# Tuning a minibinder against a DUF6950 protein

The target is a DUF6950 domain-containing protein from Enterobacterales.

Target sequence: MEVHMIKTRLITDFINSLIGQPRVFGENDCNLVACKIIDIHAGTDLYNKLYQKYDSIEDGVAKAKELCGYSHILQPIKQNFKLVDGELEDGDLLVTEHKIGRRKYYSVALYFSGYVLIANEDDIWITSPVYSIEYESAYRFGGE

Starting binder sequence: MKKAFKFEIIPAIRSVPGPSEEIKEILKELKEAETEEEEEKAMEKIEKNPRLNKVLDAMQGFN

Computed backbone of the complex, before any changes:
Amino acid sequence: MEVHMIKTRLITDFINSLIGQPRVFGENDCNLVACKIIDIHAGTDLYNKLYQKYDSIEDGVAKAKELCGYSHILQPIKQNFKLVDGELEDGDLLVTEHKIGRRKYYSVALYFSGYVLIANEDDIWITSPVYSIEYESAYRFGGE
Amino acid sequence: MKKAFKFEIIPAIRSVPGPSEEIKEILKELKEAETEEEEEKAMEKIEKNPRLNKVLDAMQGFN
């Protein structure tokens, strides 16, 4: 069994574990989703270091810096993944930029087979067609 | 504001501990906002609340 097929199965198993579940900070939030995908591809341990270590965004930021050494989820993404120049592939992480006033925000969504994994208005994990979001960039594991 | 990002702000603000009528009213305004103008007014209230403003700052690093 090829390493690519094993990683794809791990990603789809993870997606299936989220669909229909409520999003809970410190258990299955967007930061931990990105951490899991990075771990699957790069062999890091970010997810386990942060799982159940916080229950709010403020505490999560502090814990990520303390336990994983990053201040923003884009840091480990850019350290392990490369910018996509072409069509999307399963497992890509899509980055959306938002400007509100003087602040800039980034959200990260997992791409798989024409869909993105996102939380809906009721804070439940769903898949939605990729055209339902406006992303600025996509990142793919570089294999190094 | 992109619709998907609004669904990130609402849970973040909701996670602020303790009861508060101001927070509940702000959440209702943001959930019910249908125009950019209505969204901006709700965000201004968030920015003026010291505790909620800290959540907005944290969101710049996390989401």
């Amino acid at each position: 069994m090829e390493v690519h097929m094993i990683k794809t199965r791990l990603i789809t198993d993870f997606i299936n574990s989220l669909i229909g579940q409520p999003r809970v900070f410190g258990e299955n939030d967007c930061n931990l989703v990105a951490c899991k995908i990075i771990d699957i591809h790069a062999g890091t341990d970010l997810y386990n270091k942060l799982y159940q270590k916080y229950d709010s965004i403020e505490d999560g930021v502090a814990k990520a810096k303390e336990l994983c050494g990053y201040s923003h989820i884009l840091q480990p993404i850019k350290q392990n993944f490369k910018l996509v120049d072409g069509e999307l592939e399963d497992g890509d992480l899509l980055v959306t930029e938002h400007k509100i006033g003087r602040r800039k925000y980034y959200s990260v969504a997992l791409y798989f087979s024409g869909y993105v994994l996102i939380a809906n208005e009721d804070d439940i994990w769903i898949t939605s067609p990729v055209y339902s979001i406006e992303y600025e960039s996509a990142y793919r594991f570089g294999g190094e | 504001m992109k619709k998907a990002f609004k669904f990130e702000i609402i849970p973040a603000i909701r996670s602020v501990p303790g009861p508060s009528e101001e927070i509940k009213e702000i959440l209702k305004e943001l959930k019910e906002a249908e125009t950019e103008e209505e969204e901006e007014k709700a965000m201004e209230k968030i920015e003026k609340n010291p505790r909620l403003n800290k959540v907005l700052d944290a969101m710049q690093g996390f989401n």

All structures and binding outcomes here come from computation, and none has been measured.

## Binder helices 1 and 3

Predicted affinity after Ser15Glu stands about level with that of the starting design, our first reference. The serine, in binder helix 1, rests against target Phe25. The glutamate variant cannot be placed reliably on the target, so what the added charge does is unclear, and the serine stays.

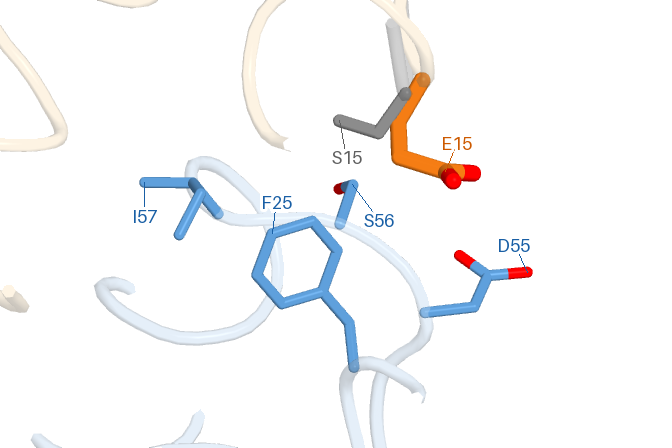
Ser15Glu, with the old side chain in gray, the new one in orange, and target Phe25, Asp55, Ser56 and Ile57 in blue. Each close-up shows one of several predicted models, with close polar atoms joined by dashes; a bond that most other predictions lack is treated as absent in the text.

With Met43Trp, the binder's modelled hold on the target is essentially unchanged. Either side chain reaches from helix 3 to target Ile100, so the larger ring finds no new partner. Elsewhere, binder Arg51 gains a salt bridge to target Glu58 while binder Glu47 loses one to target Arg103. The mutation is not kept.

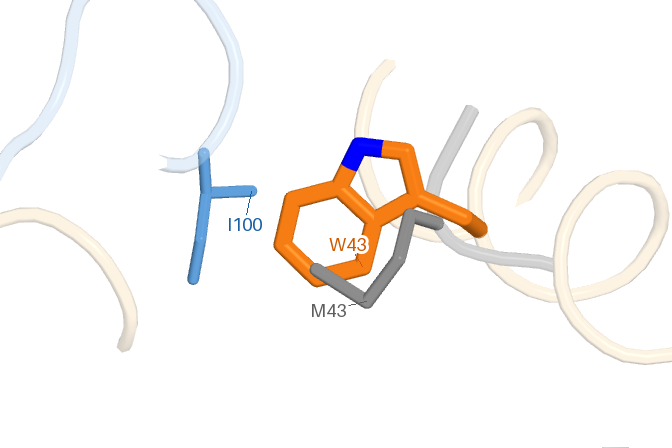
Met43Trp beside target Ile100.

Ala12Phe is a predicted regression from the reference. The alanine's methyl group, on helix 1, sits against target Ile57. A phenyl ring may simply not fit there, though this variant gives no trustworthy pose in which to check.

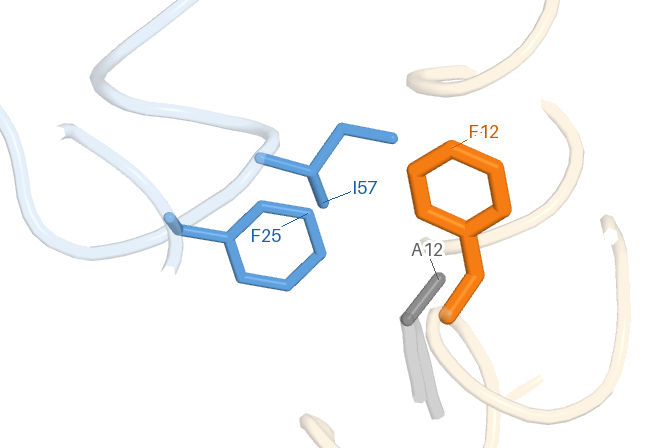
Ala12Phe with target Phe25 and Ile57.

The Arg14Gln variant, modelled in complex with the target, seems no different as a binder. This helix 1 arginine only grazes target Asp123, and glutamine makes no lasting contact, so there is probably little to lose in this design. Arginine stays.

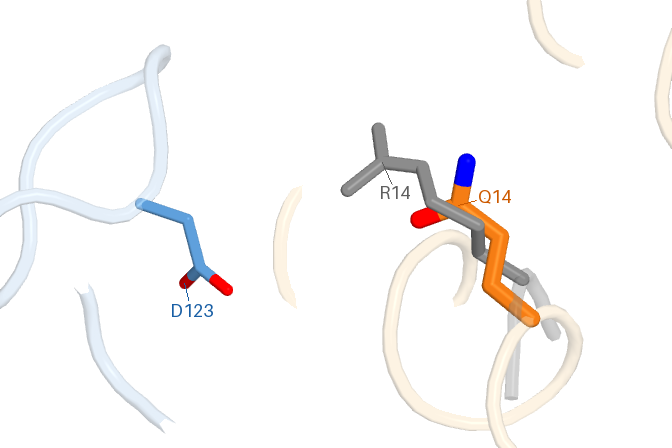
Arg14Gln and target Asp123.

Computed affinity after Pro11Phe stands far above that of the reference. Proline touches only target Asp123, whereas phenylalanine also lies against target Arg23, Val24, Phe25 and Asp29. The ring plausibly buries loop surface that proline cannot reach, and removing a proline may also steady helix 1. Salt bridges also appear from binder Arg14 to target Asp123 and from binder Arg51 to target Glu58. This variant becomes the reference.

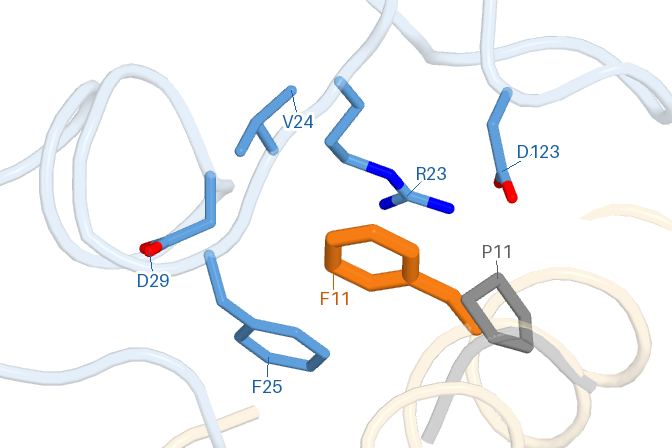
Pro11Phe among target Arg23, Val24, Phe25, Asp29 and Asp123.

With Ala12Lys, the predicted hold loosens sharply. A long, charged side chain replaces the methyl that meets target Ile57, and no dependable pose emerges. Since phenylalanine also fares badly here, my reading is that this position needs to stay small.

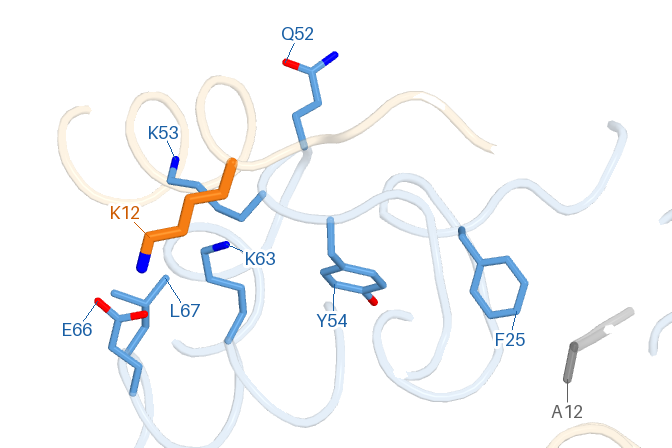
Ala12Lys laid onto the earlier design's pose, with target residues including Phe25, Tyr54, Lys63 and Glu66.

## The binder's C-terminal segment and helix 1

Gln60Met brings no real change from the reference in predicted binding. Both versions of this helix 4 residue lean on target Arg103 and Tyr105, and both hydrogen-bond through their backbone to target His72. Those contacts apparently do not require the amide, but methionine adds nothing and is dropped.

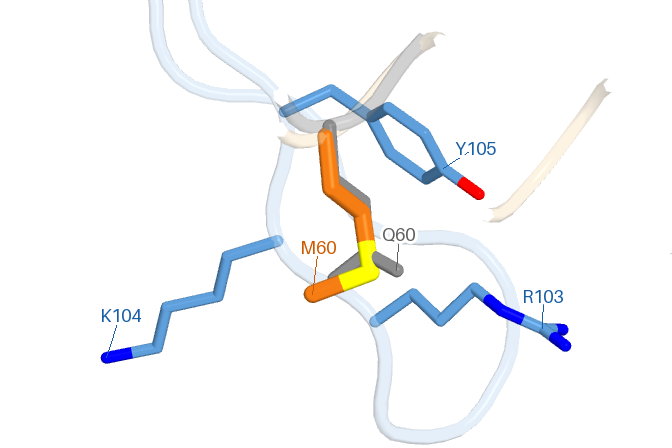
Gln60Met with target Arg103, Lys104 and Tyr105.

The Phe7Tyr+Phe62Ile variant, as modelled, appears to be a stronger binder and becomes the reference. In helix 1, binder Tyr7 keeps the old ring's contacts with target Asn120 and Glu121, polar neighbors that could suit a hydroxyl. In the binder's tail, Ile62 still meets target Asn31, Ile57, Gly60 and Val61, but gives up target Tyr54.

New hydrogen bonds run from binder Gln60 and Gly61 to the backbones of target Lys104 and Ile73, respectively, suggesting a better-seated tail. Binder Glu8 also trades its salt bridge with target Arg23 for a hydrogen bond to target Ser107. Neither mutation is tested alone, so the credit belongs to the pair.

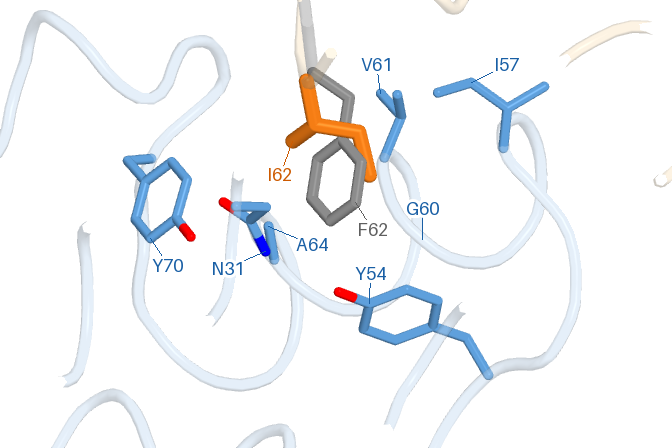
Phe62Ile with target residues including Asn31, Tyr54, Ile57, Gly60 and Val61.

Expected affinity after Phe11Arg+Met59Leu falls below that of the reference. Binder Arg11 still touches target Arg23 and Phe25 but loses target Val24, Asp29 and Asp123, and it brings a positive charge close to the target arginine. In helix 4, binder Leu59 keeps methionine's contacts with target Ile57 and Tyr105. Repulsion and lost packing at binder position 11 are the likelier causes, though this variant cannot separate the mutations.

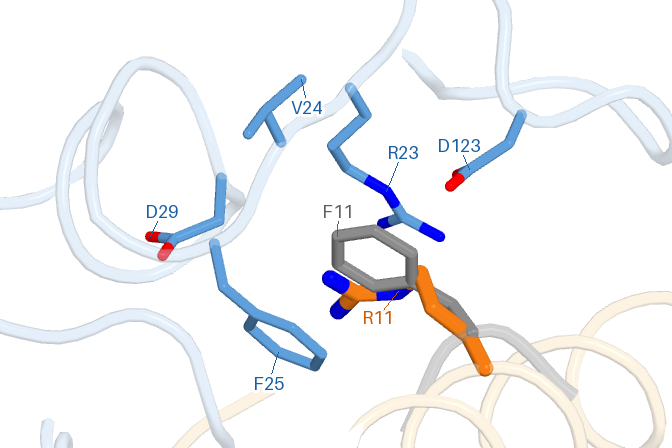
Phe11Arg with target Arg23, Val24, Phe25, Asp29 and Asp123.

With Arg14Lys+Met59Leu, the computed hold is about the same, and neither mutation is kept. Lysine preserves the salt bridge to target Asp123, while leucine here meets target Tyr105 but not Ile57. Both conservative swaps seem tolerated, which adds to the suspicion that Phe11Arg drives the previous variant's loss.

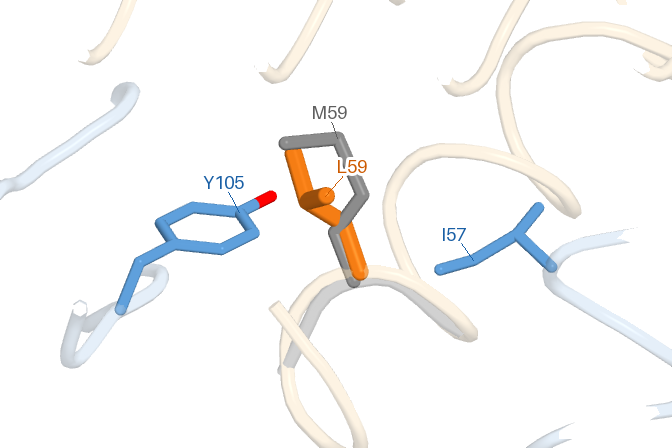
Met59Leu with target Ile57 and Tyr105.

## The target loops facing the binder's N-terminal region

Phe11Val+Asn63Leu registers as a large predicted regression from the reference. Of the phenylalanine's partners, valine reaches only target Phe25. At the binder's C terminus, leucine replaces a hydrogen bond to target Ser107 with packing against target Cys30 and Ser107. The smaller contact area in helix 1, the missing hydrogen bond, or both could be responsible.

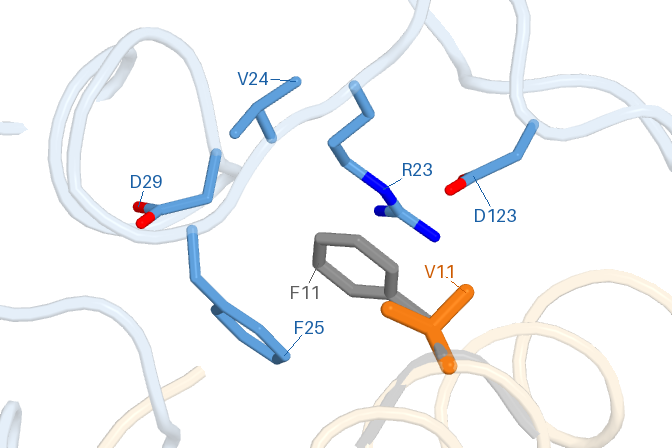
Phe11Val with target Arg23, Val24, Phe25, Asp29 and Asp123.

Modelled with the target, the Phe11Lys+Asn53Ser variant looks like a much weaker binder. Lysine touches target Phe25, hydrogen-bonds to the backbone of target Arg23 and forms a salt bridge with target Asp123, but loses the ring's packing against target Arg23, Val24 and Asp29. In helix 4, binder Ser53 keeps asparagine's hydrogen bond to target Arg103. The serine may contribute, but the likelier lesson is that new polar bonds do not repay the lost ring.

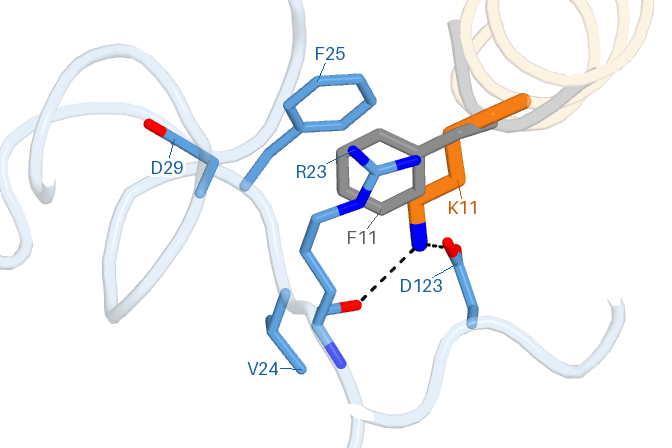
Phe11Lys amid target Arg23, Val24, Phe25, Asp29 and Asp123.

Predicted affinity after Lys2Ser is on a par with that of the reference. In the binder's N-terminal loop, lysine contacts target His98 and pairs with target Glu134, whereas serine only brushes the histidine. A salt bridge so near a chain end may be too mobile to be worth much. The reference keeps its lysine.

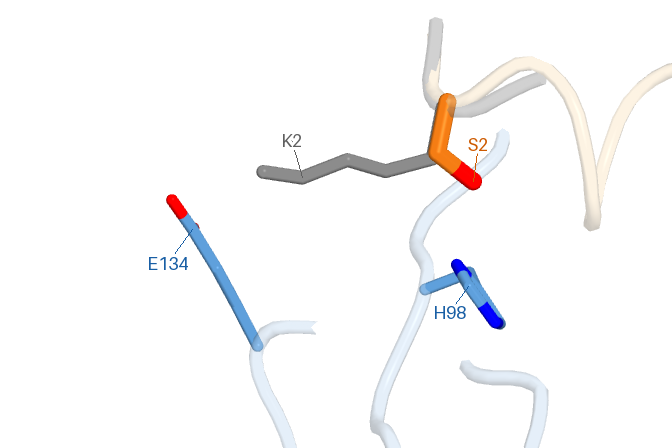
Lys2Ser with target His98 and Glu134.

With Phe5Tyr+Phe11Tyr, the modelled hold loosens greatly. Each mutation adds only a hydroxyl to a helix 1 ring, yet both rings lose partners. Binder Tyr5 keeps target His98 but loses target Ile100 and Tyr105, while binder Tyr11 keeps target Arg23, Phe25 and Asp123 but loses target Val24 and Asp29. A buried hydroxyl needs room and a hydrogen-bond partner, which one or both sites may lack.

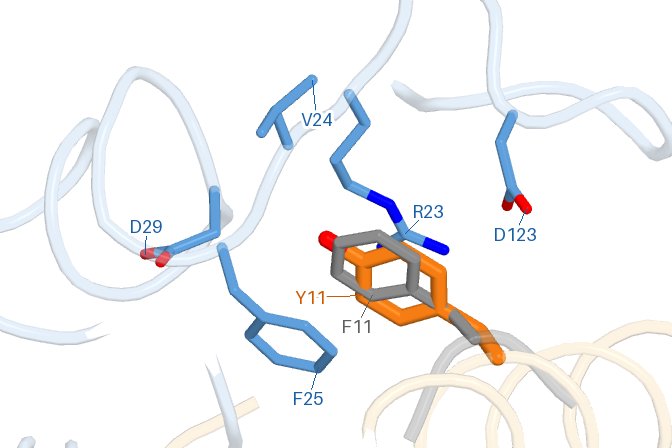
Phe11Tyr with target Arg23, Val24, Phe25, Asp29 and Asp123.

## Around target Arg103 and Ile57

Asn53Asp amounts to no appreciable change in computed binding and is not carried forward. The hydrogen bond from this helix 4 position to target Arg103 becomes a salt bridge. The extra attraction may be offset by the cost of stripping water from a charged group.

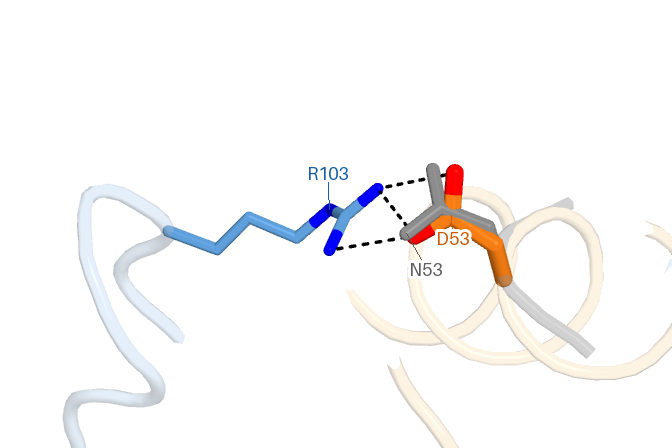
Asn53Asp beside target Arg103.

The Ala58Phe variant seems, in the modelled complex, to bind more weakly. Alanine on helix 4 already touches target Ile57 and Glu58, and the ring reaches nothing further. Meanwhile, binder Arg51 loses its salt bridge to target Glu58, and binder Glu47 leaves target Ile100. The added bulk probably disturbs a close fit against the target helix.

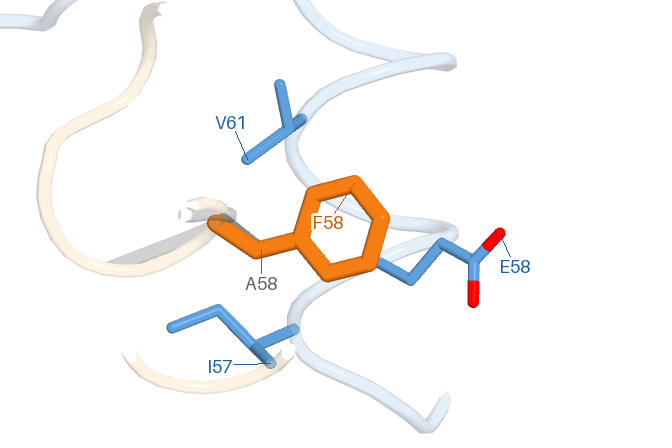
Ala58Phe with target Ile57, Glu58 and Val61.

Expected affinity after Leu56Gln stays level with that of the reference. This helix 4 leucine contacts target Ile100 and Arg103, and its backbone hydrogen-bonds to target Tyr105. Glutamine loses the isoleucine but still touches the arginine and bonds to the tyrosine, so a purely hydrophobic side chain seems optional. Leucine remains.

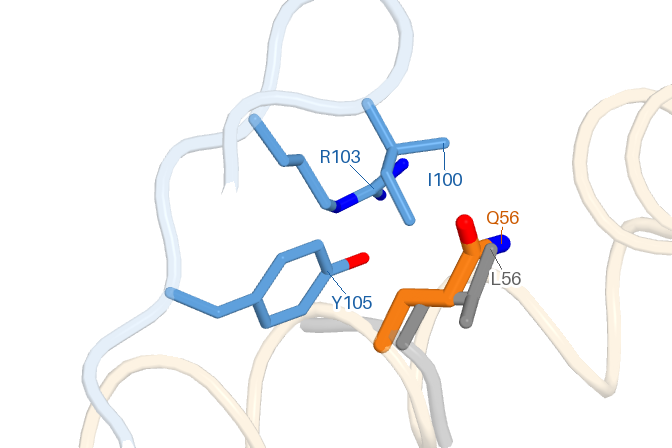
Leu56Gln with target Ile100, Arg103 and Tyr105.

With Ser15Asn, the predicted hold tightens, and this variant becomes the reference. Asparagine in helix 1 keeps the contact with target Phe25 but gives up serine's contact with target Ser56 and its hydrogen bond to the backbone of target Ile57. Binder Val55 now meets target Ile57, while binder Leu56 leaves target Ile100. These contacts do not readily explain the gain.

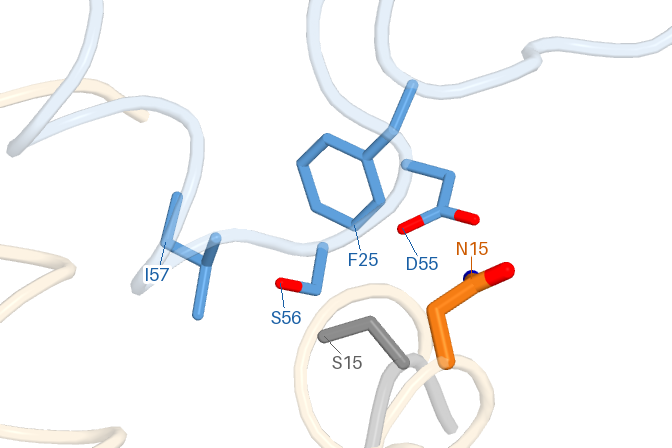
Ser15Asn with target Phe25, Asp55, Ser56 and Ile57.

## The interface as a whole

The best design is Phe7Tyr+Pro11Phe+Ser15Asn+Phe62Ile. It is predicted to bind far better than the starting design, and its interface is modelled with confidence.

Final binder sequence: MKKAFKYEIIFAIRNVPGPSEEIKEILKELKEAETEEEEEKAMEKIEKNPRLNKVLDAMQGIN

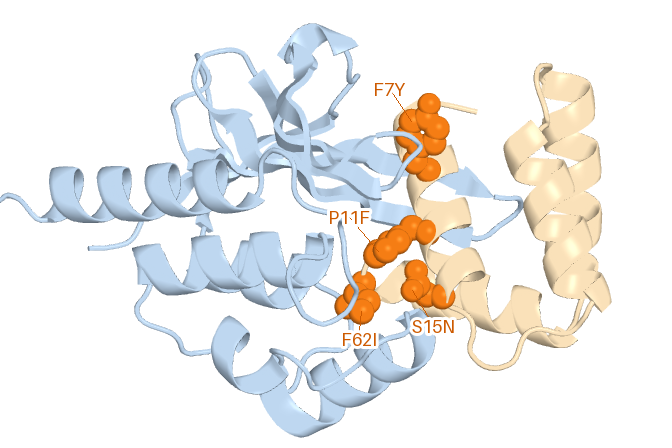
The whole final complex, with the target in pale blue, the binder in pale orange and the side chains that differ from the start as orange spheres.

Above all, the predictions favor phenylalanine at binder position 11, covering target Arg23, Val24, Phe25, Asp29 and Asp123. Every variant replacing it, whether with arginine, valine, lysine or tyrosine, fares worse, although each carries a second mutation. They also favor asparagine at binder position 15, and binder Tyr7 and Ile62 as a pair, with the C-terminal segment hydrogen-bonded to the target backbone.

The other main contacts are largely hydrophobic. Binder Phe5 lies against target His98, Ile100 and Tyr105, and binder Met59 spans target Ile57 and Tyr105. Binder Ala12 and Ala58 also meet target Ile57 and are best left small. There is more latitude at binder positions 2, 14, 43, 53, 56 and 60, where the single mutations tried make little predicted difference.

The predictions argue against bulk at those two alanines, against a positive charge or a short side chain at binder position 11, and against adding hydroxyls to binder Phe5 and Phe11 together. A well-fitted ring appears to be worth much more on this target than an extra salt bridge.